Nanobody mutants against a Rhizobium SH3b domain-containing protein

Target, the Rhizobium SH3b domain-containing protein (possibly one domain of it): MKFRTKIQLTLLAGALATAGPIVGQAAATEYAKTDVVLRSGPSALFPAVGTVLAGSRVHMYGCTKQIRWCDVRVCGRRGWIPSGDVDIEYHRQRMPISTYVHVAEKPAIAVVSFDIDTYWSQNYSQLYFYDEIGNWRTIN

Starting nanobody binder, numbered sequentially along the chain: QVQLVESGGGLVQPGRSLRLSCAASGYTLSLYYSAWYRQAPGKQRELVASITRFGSIKYADSVKGRFTISRDNGKNTVYLQMNSLKPEDTAVYYCNVDFDLYWGQGTQVTVSS

Predicted complex (target, then binder):
């Protein structure tokens, strides 16, 4: 059995935490419902940028206005998945987004839009499809 | 339900040609990136050639000038024409669609004297 001395919390003496309140909503936690393809934009026609395993925790930034595609981060990857493939854990129950919006006391699904120039330059500038961004703008 | 079926592999002498085909069903190839990869025993899988949705083509340096990727949208098929084959081209060749998402079962190419 090994003991390790741990913990070196360095220190900033003192004065740093004039905290504003953390926004106090009990967070709903988002998960991938099924194995799902992570897309580089809000359509199945955008290039794939990975696969998300069922049950993986995701961070959801929001969904398109009609709540068909949701912008997520998972395992260091950014992309879009269909809203039907997102489960939300709320009060220790996992449910689809459609159920969550009816049962949550203050359901908030942020509405996000897709600006390909910003989104791709921030996330995909080294991927094969980035050089064709001009062609992708015209398909929009 | 996406299926990729490679064909056209075989045993050939150095200097000869082969044409690989990858026929797709359940997926419209003209809308997506397509590529050929290969893997020799004991080696990492490597990109050989790719063609994007918009027709942009890339080749590995080791095959430039000898191999040609093409796509026939009417047949929903991507091809690899392999000319001037060398023993170092010996590998299992894999069709790939939608960048790492869909893979065929592979077809063996063997170049030996």
């Amino acid at each position: 059995m090994k003991f390790r001395t741990k913990i070196q919390l360095t220190l900033l003496a003192g004065a740093l935490a004039t905290a504003g309140p953390i926004v106090g909503q009990a967070a709903a936690t988002e998960y991938a419902k099924t194995d799902v393809v992570l897309r580089s934009g809000p359509s199945a026609l955008f290039p794939a940028v990975g696969t998300v395993l069922a049950g993986s925790r995701v961070h959801m930034y929001g969904c398109t206005k009609q709540i068909r595609w949701c912008d997520v981060r998972v395992c260091g990857r950014r992309g879009w998945i269909p809203s039907g493939d997102v489960d939300i854990e709320y009060h220790r129950q996992r449910m689809p987004i459609s159920t969550y919006v009816h049962v949550a006391e203050k359901p908030a699904i942020a509405v996000v839009s897709f600006d390909i120039d910003t989104y791709w330059s921030q996330n995909y500038s080294q991927l094969y499809f980035y050089d064709e961004i001009g062609n992708w703008r015209t398909i929009n | 339900q996406v299926q990729l079926v490679e064909s056209g592999g075989g045993l050939v002498q150095p200097g000869r040609s082969l044409r690989l085909s990858c026929a797709a069903s359940g997926y419209t190839l003209s809308l997506y990136y397509s590529a050929w990869y290969r893997q020799a025993p004991g080696k990492q899988r490597e990109l050989v050639a790719s063609i994007t949705r918009f027709g942009s083509i890339k080749y590995a340096d080791s095959v430039k000038g000898r191999f040609t990727i093409s796509r026939d949208n009417g047949k929903n098929t991507v091809y690899l024409q392999m000319n001037s084959l060398k023993p170092e081209d010996t590998a299992v060749y894999y069709c790939n669609v939608d960048f790492d998402l869909y893979w065929g079962q592979g077809t063996q190419v063997t170049v030996s004297s």

All structures and binding effects here are computed predictions, and none has been measured.

Mutant 1. Y27->T + Y33->W + R53->A + S56->R, made on the starting design, which is the first baseline. In CDR1, Y27 grazes target R39 and Y33 rests on target Y128; in CDR2, R53 lies against target W136 and S56 brushes target E132. Our model estimates that the combination greatly diminishes binding. No reliable pose emerges, and the four effects cannot be separated.

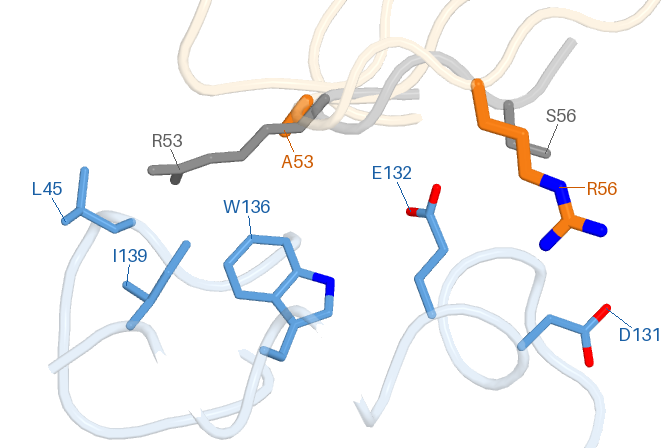
R53->A and S56->R near target E132 and W136, with old side chains gray, new ones orange and target residues blue. Throughout, dashed lines are the polar contacts of just the one model drawn; only those that persist from model to model count as bonds in the text.

Mutant 2. Y32->D. This CDR1 tyrosine hydrogen-bonds to the backbone of target A44 and packs against target L45. Predicted affinity falls far below the baseline. The complex is too uncertain to read contacts from, but a short, charged aspartate is probably a poor substitute for a ring beside leucine.

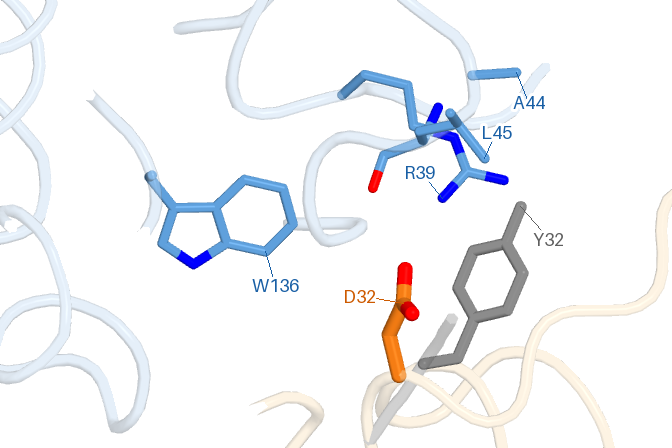
Y32->D, overlaid on the baseline pose, with target R39, A44 and L45.

Mutant 3. Y32->R + Y33->Q + D98->N + F99->R. Y32 holds target A44 and L45, while Y33 and CDR3's F99 contact target Y128. D98, also in CDR3, forms a salt bridge with target R39 and a hydrogen bond to the target A48 backbone. The set is predicted to weaken affinity severely. The model finds no dependable placement, perhaps because three rings and a charge pair go at once.

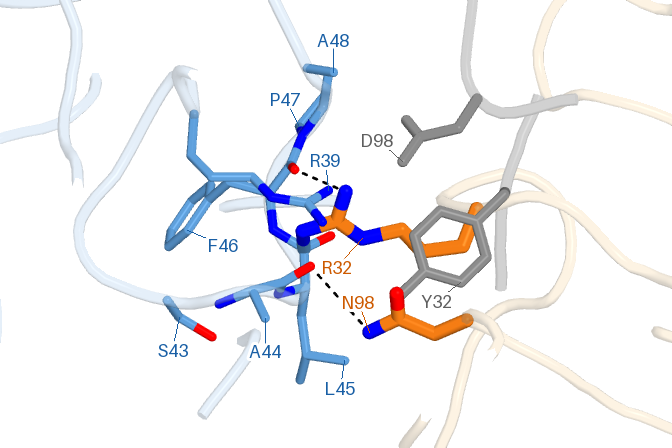
Y32->R and D98->N with target R39, A44, L45 and A48.

Mutant 4. Y33->H. The tyrosine sits against Y128 on a target loop. The computed affinity conferred by histidine trails the baseline by a wide margin. With no trustworthy pose, the contacts offer no explanation.

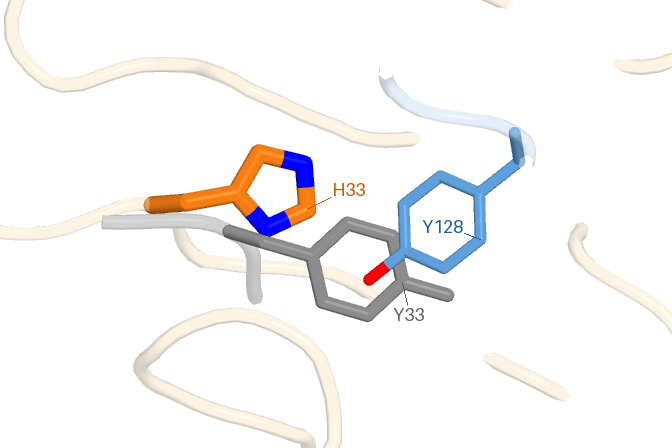
Y33->H beside target Y128.

Mutant 5. S56->R + D100->N. S56 only skims target E132, and D100 in CDR3 has no lasting target contact. Our model estimates that the pair boosts binding, and it becomes the baseline. R56 lies along target D131 and E132, forming a salt bridge with D131, while N100 stays uninvolved. A long, positive side chain plausibly suits this acidic loop, although removing the charge of D100 may also contribute.

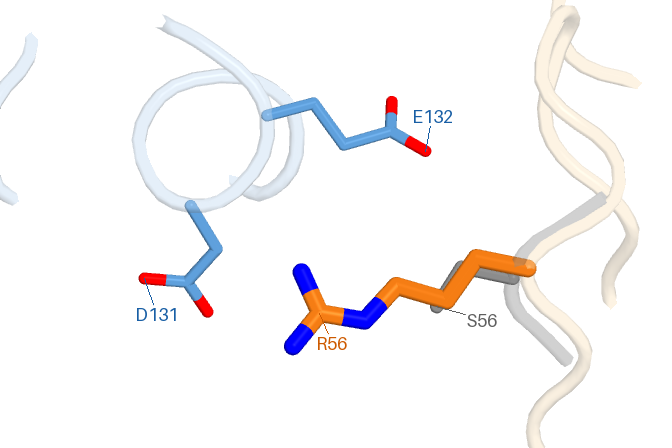
S56->R with target D131 and E132.

Mutant 6. F99->G. The phenylalanine packs against target Y128. Predicted affinity rises relative to the baseline, and the mutation is carried forward. G99 hardly reaches Y128, and binder T52 loses its contact with that ring too. Reduced packing does not explain a gain; possibly glycine relieves crowding or lets CDR3 bend more comfortably.

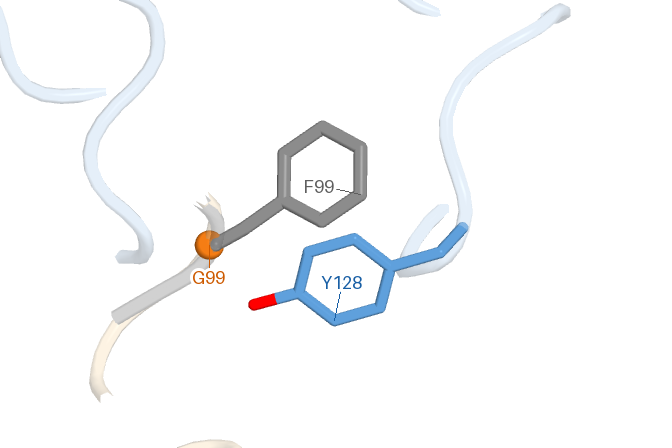
F99->G beside target Y128.

Mutant 7. L31->R + F54->L + D98->T + L101->F. L31 in CDR1 touches target L45, and F54 in CDR2 nestles among target E132, N135, W136 and I139. D98 pairs with target R39, and L101 in CDR3 covers target V37 and A48. Together these mutations are expected to weaken affinity drastically. No convincing complex forms, and any of the four altered contact sites could be responsible.

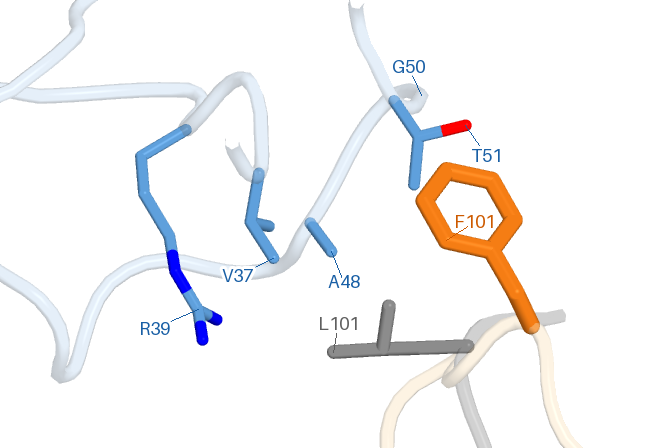
L101->F, overlaid on the baseline pose, with target V37 and A48.

Mutant 8. L31->A. The leucine makes a nonpolar contact with target L45. The modelled affinity with alanine trails that of the baseline. A31 keeps no consistent target contact, so a methyl group is probably too short to reach L45.

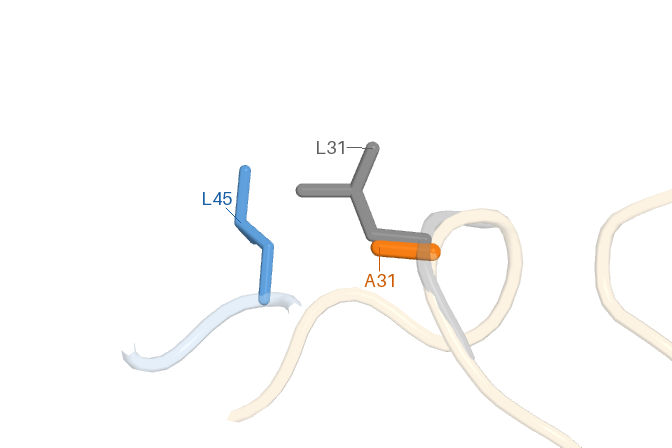
L31->A beside target L45.

Mutant 9. T52->K + G99->T. T52 in CDR2 touches and hydrogen-bonds to target E132, while G99 just grazes target Y128. Our model estimates that the pair sharply diminishes binding. Yet K52 contacts Y128 and E132, hydrogen-bonds to the Y128 backbone and forms a salt bridge with target D131. T99 packs and hydrogen-bonds against Y128, and binder F54 gains a backbone hydrogen bond to E132. The hydrogen bond from position 52 to E132 goes, as does binder L101's contact with target A48. These contacts do not readily explain so large a drop, though the bigger side chains may shift the fit.

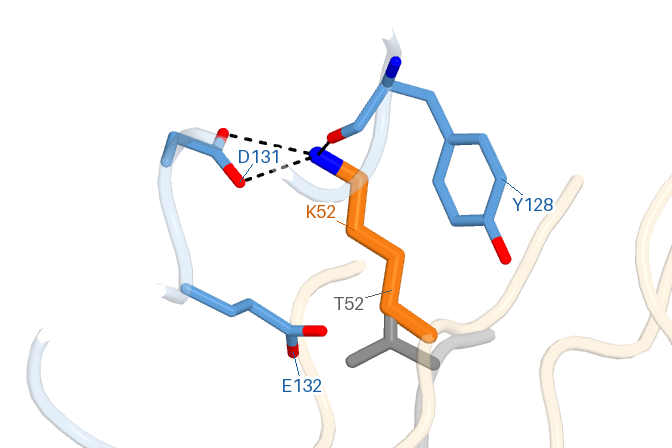
T52->K with target Y128, D131 and E132.

Mutant 10. R53->Q + F54->A. Both residues lean on W136 in a target helix, and F54 also reaches target E132, N135 and I139. Predicted affinity decreases steeply from the baseline. The binder has no well-defined pose. Stripping the ring from this largely hydrophobic patch is a likely cause, but R53->Q may share in it.

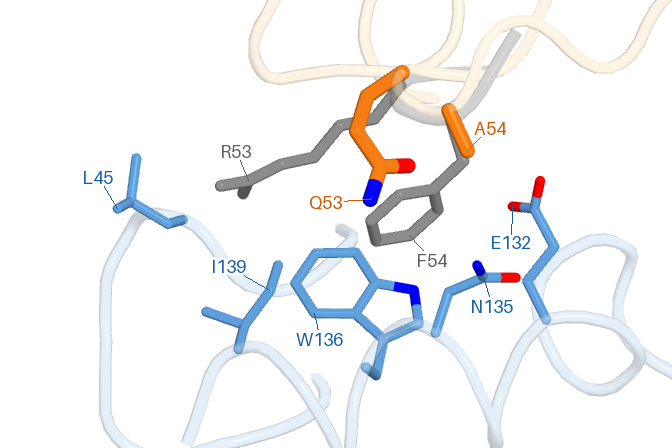
R53->Q and F54->A, overlaid on the baseline pose, with target N135, W136 and I139.

Mutant 11. Y33->H, now on the baseline carrying R56, G99 and N100. Y33 still contacts target Y128. The mutation is predicted to leave affinity about as it is, and the baseline stays. H33 keeps the Y128 contact. The contrast with mutant 4 suggests that tolerance here depends on the rest of the binder.

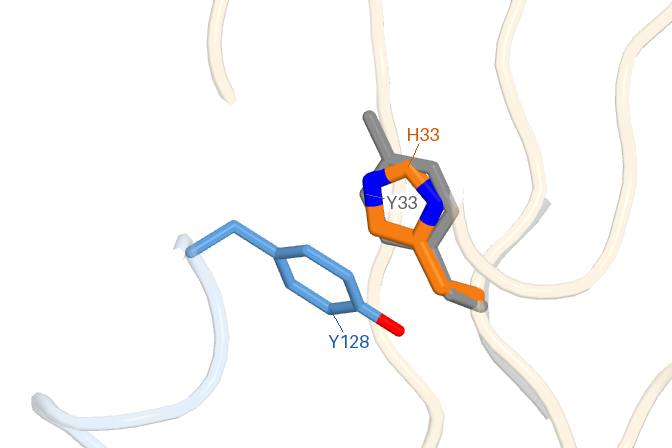
Y33->H with target Y128.

Mutant 12. L31->F + T52->S + F54->Y + R56->E. L31 meets target L45, T52 hydrogen-bonds to target E132, F54 lies on the helical patch around target W136, and R56 rests on target D131 and E132. The expected affinity of this combination lags far behind the baseline. No pose is credible. E56 would put a negative charge beside two others, a plausible but unisolated cause.

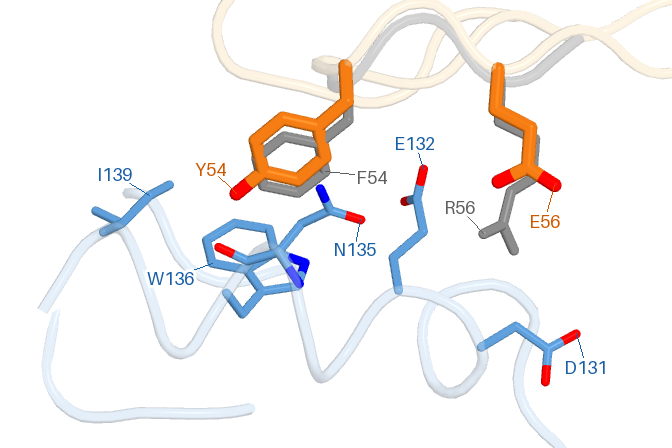
F54->Y and R56->E, overlaid on the baseline pose, with target D131, E132 and W136.

Mutant 13. Y32->K. The tyrosine engages the target A44 backbone and target L45. Our model estimates that lysine greatly diminishes binding. K32 retains a hydrogen bond to A44 but leaves L45 and brings its positive charge close to target R39. Binder L31 also loses L45, and binder Y27 loses a hydrogen bond it makes to R39 in the baseline. Repulsion may contribute, but since aspartate also fares badly, losing the ring is the likelier common cause.

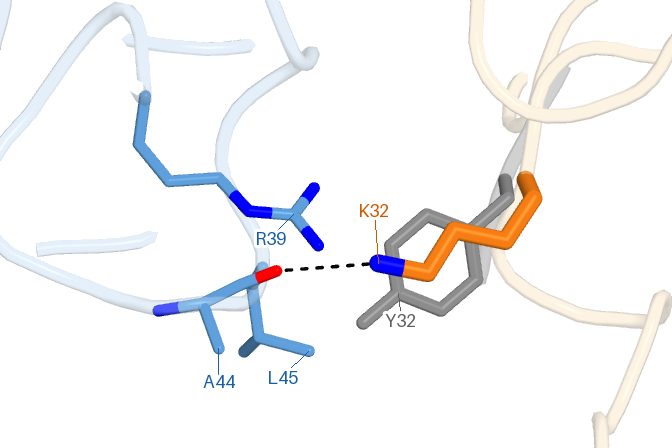
Y32->K with target R39, A44 and L45.

Mutant 14. Y33->L. The tyrosine's partner is target Y128. Predicted affinity roughly matches the baseline, which is retained. L33 packs on Y128 as well, suggesting that this background needs neither an aromatic ring nor a hydroxyl here.

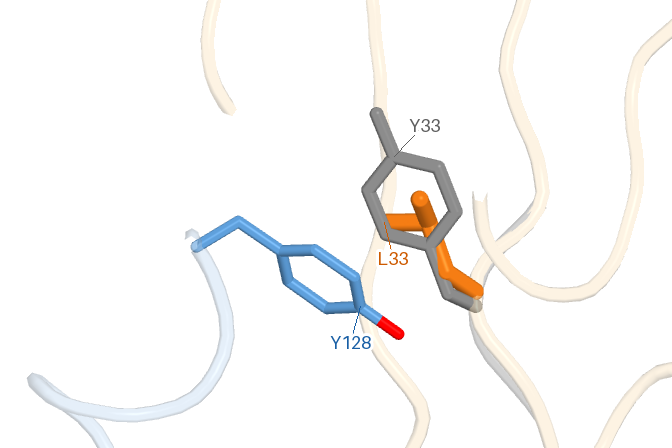
Y33->L beside target Y128.

Mutant 15. Y32->F + F54->L. Y32 contacts target A44 and L45, and F54 spans target E132, N135, W136 and I139. The pair is computed to weaken affinity heavily. No reliable pose results. Both replacements are hydrophobic, so the missing hydroxyl at 32, the missing ring at 54, or both may matter.

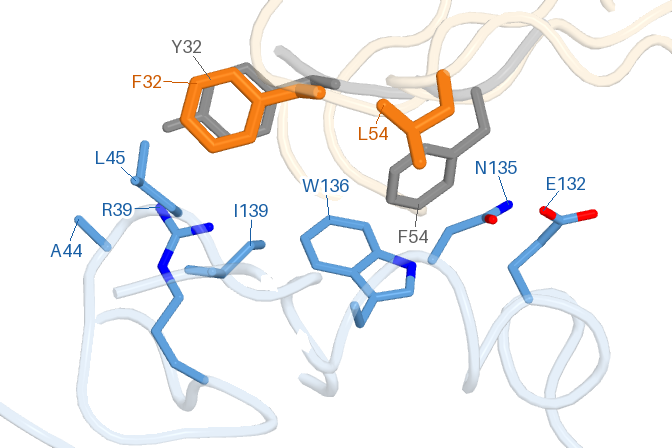
Y32->F and F54->L with target A44, L45, W136 and I139.

Mutant 16. L31->P + R56->E. L31 touches target L45, and R56 lies against target D131 and E132. The predicted affinity conferred by this pair is far below the baseline's. The placement is again uncertain. Proline may distort CDR1, and glutamate may be repelled by the acidic loop.

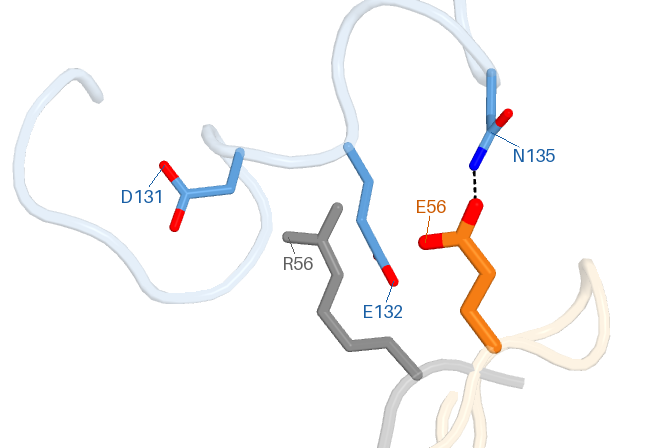
R56->E with target D131 and E132.

Mutant 17. Y27->V + Y33->H + T52->S + G55->D. Y27 hydrogen-bonds to target R39, Y33 rests on target Y128, and T52 touches and hydrogen-bonds to target E132. G55 in CDR2 makes no regular contact. Our model estimates that the set boosts binding, and it becomes the baseline. H33 keeps Y128 and S52 keeps the hydrogen bond, while V27 and D55 have no stable target partner. Binder K58 gains a salt bridge with target D131, and the G99 backbone hydrogen-bonds to Y128. A small resettling of the loops may explain the gain, but no single mutation can be credited.

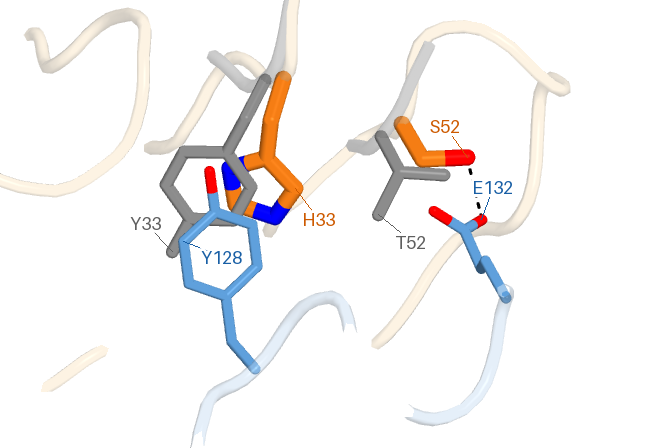
T52->S and Y33->H with target Y128 and E132.

Mutant 17 is the best design overall, with a confidently modelled interface and predicted binding far better than at the start. It carries Y27->V + Y33->H + T52->S + G55->D + S56->R + F99->G + D100->N.

Final binder: QVQLVESGGGLVQPGRSLRLSCAASGVTLSLYHSAWYRQAPGKQRELVASISRFDRIKYADSVKGRFTISRDNGKNTVYLQMNSLKPEDTAVYYCNVDGNLYWGQGTQVTVSS

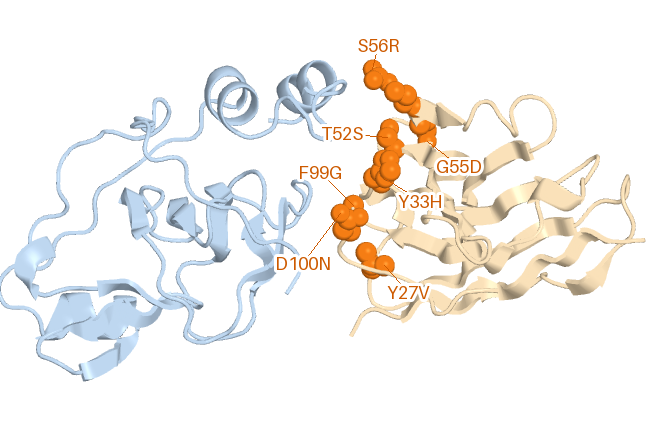
The final complex, target pale blue and binder pale orange, with side chains that differ from the start as orange spheres.

The predictions favor a binder that combines nonpolar packing with matched charges. On the target's A44 and L45 loop, they favor tyrosine at binder position 32 and leucine at 31. The target's acidic D131 and E132 suit positive partners, here K58 and R56 respectively in the final model, plus a small hydroxyl side chain at 52. Near target Y128, glycine is preferred at 99, while 33 accepts tyrosine, histidine or leucine once R56, G99 and N100 are present.

The best design also keeps binder R53 and F54 on the helix at target W136, D98 paired with target R39, and L101 on target V37 and A48. These were changed only in combinations, so their individual importance is inferred. The predictions argue against a charged residue at 32 or alanine at 31 and, less directly, against an acid at 56, losing the ring at 54, or enlarging 52 and 99 together.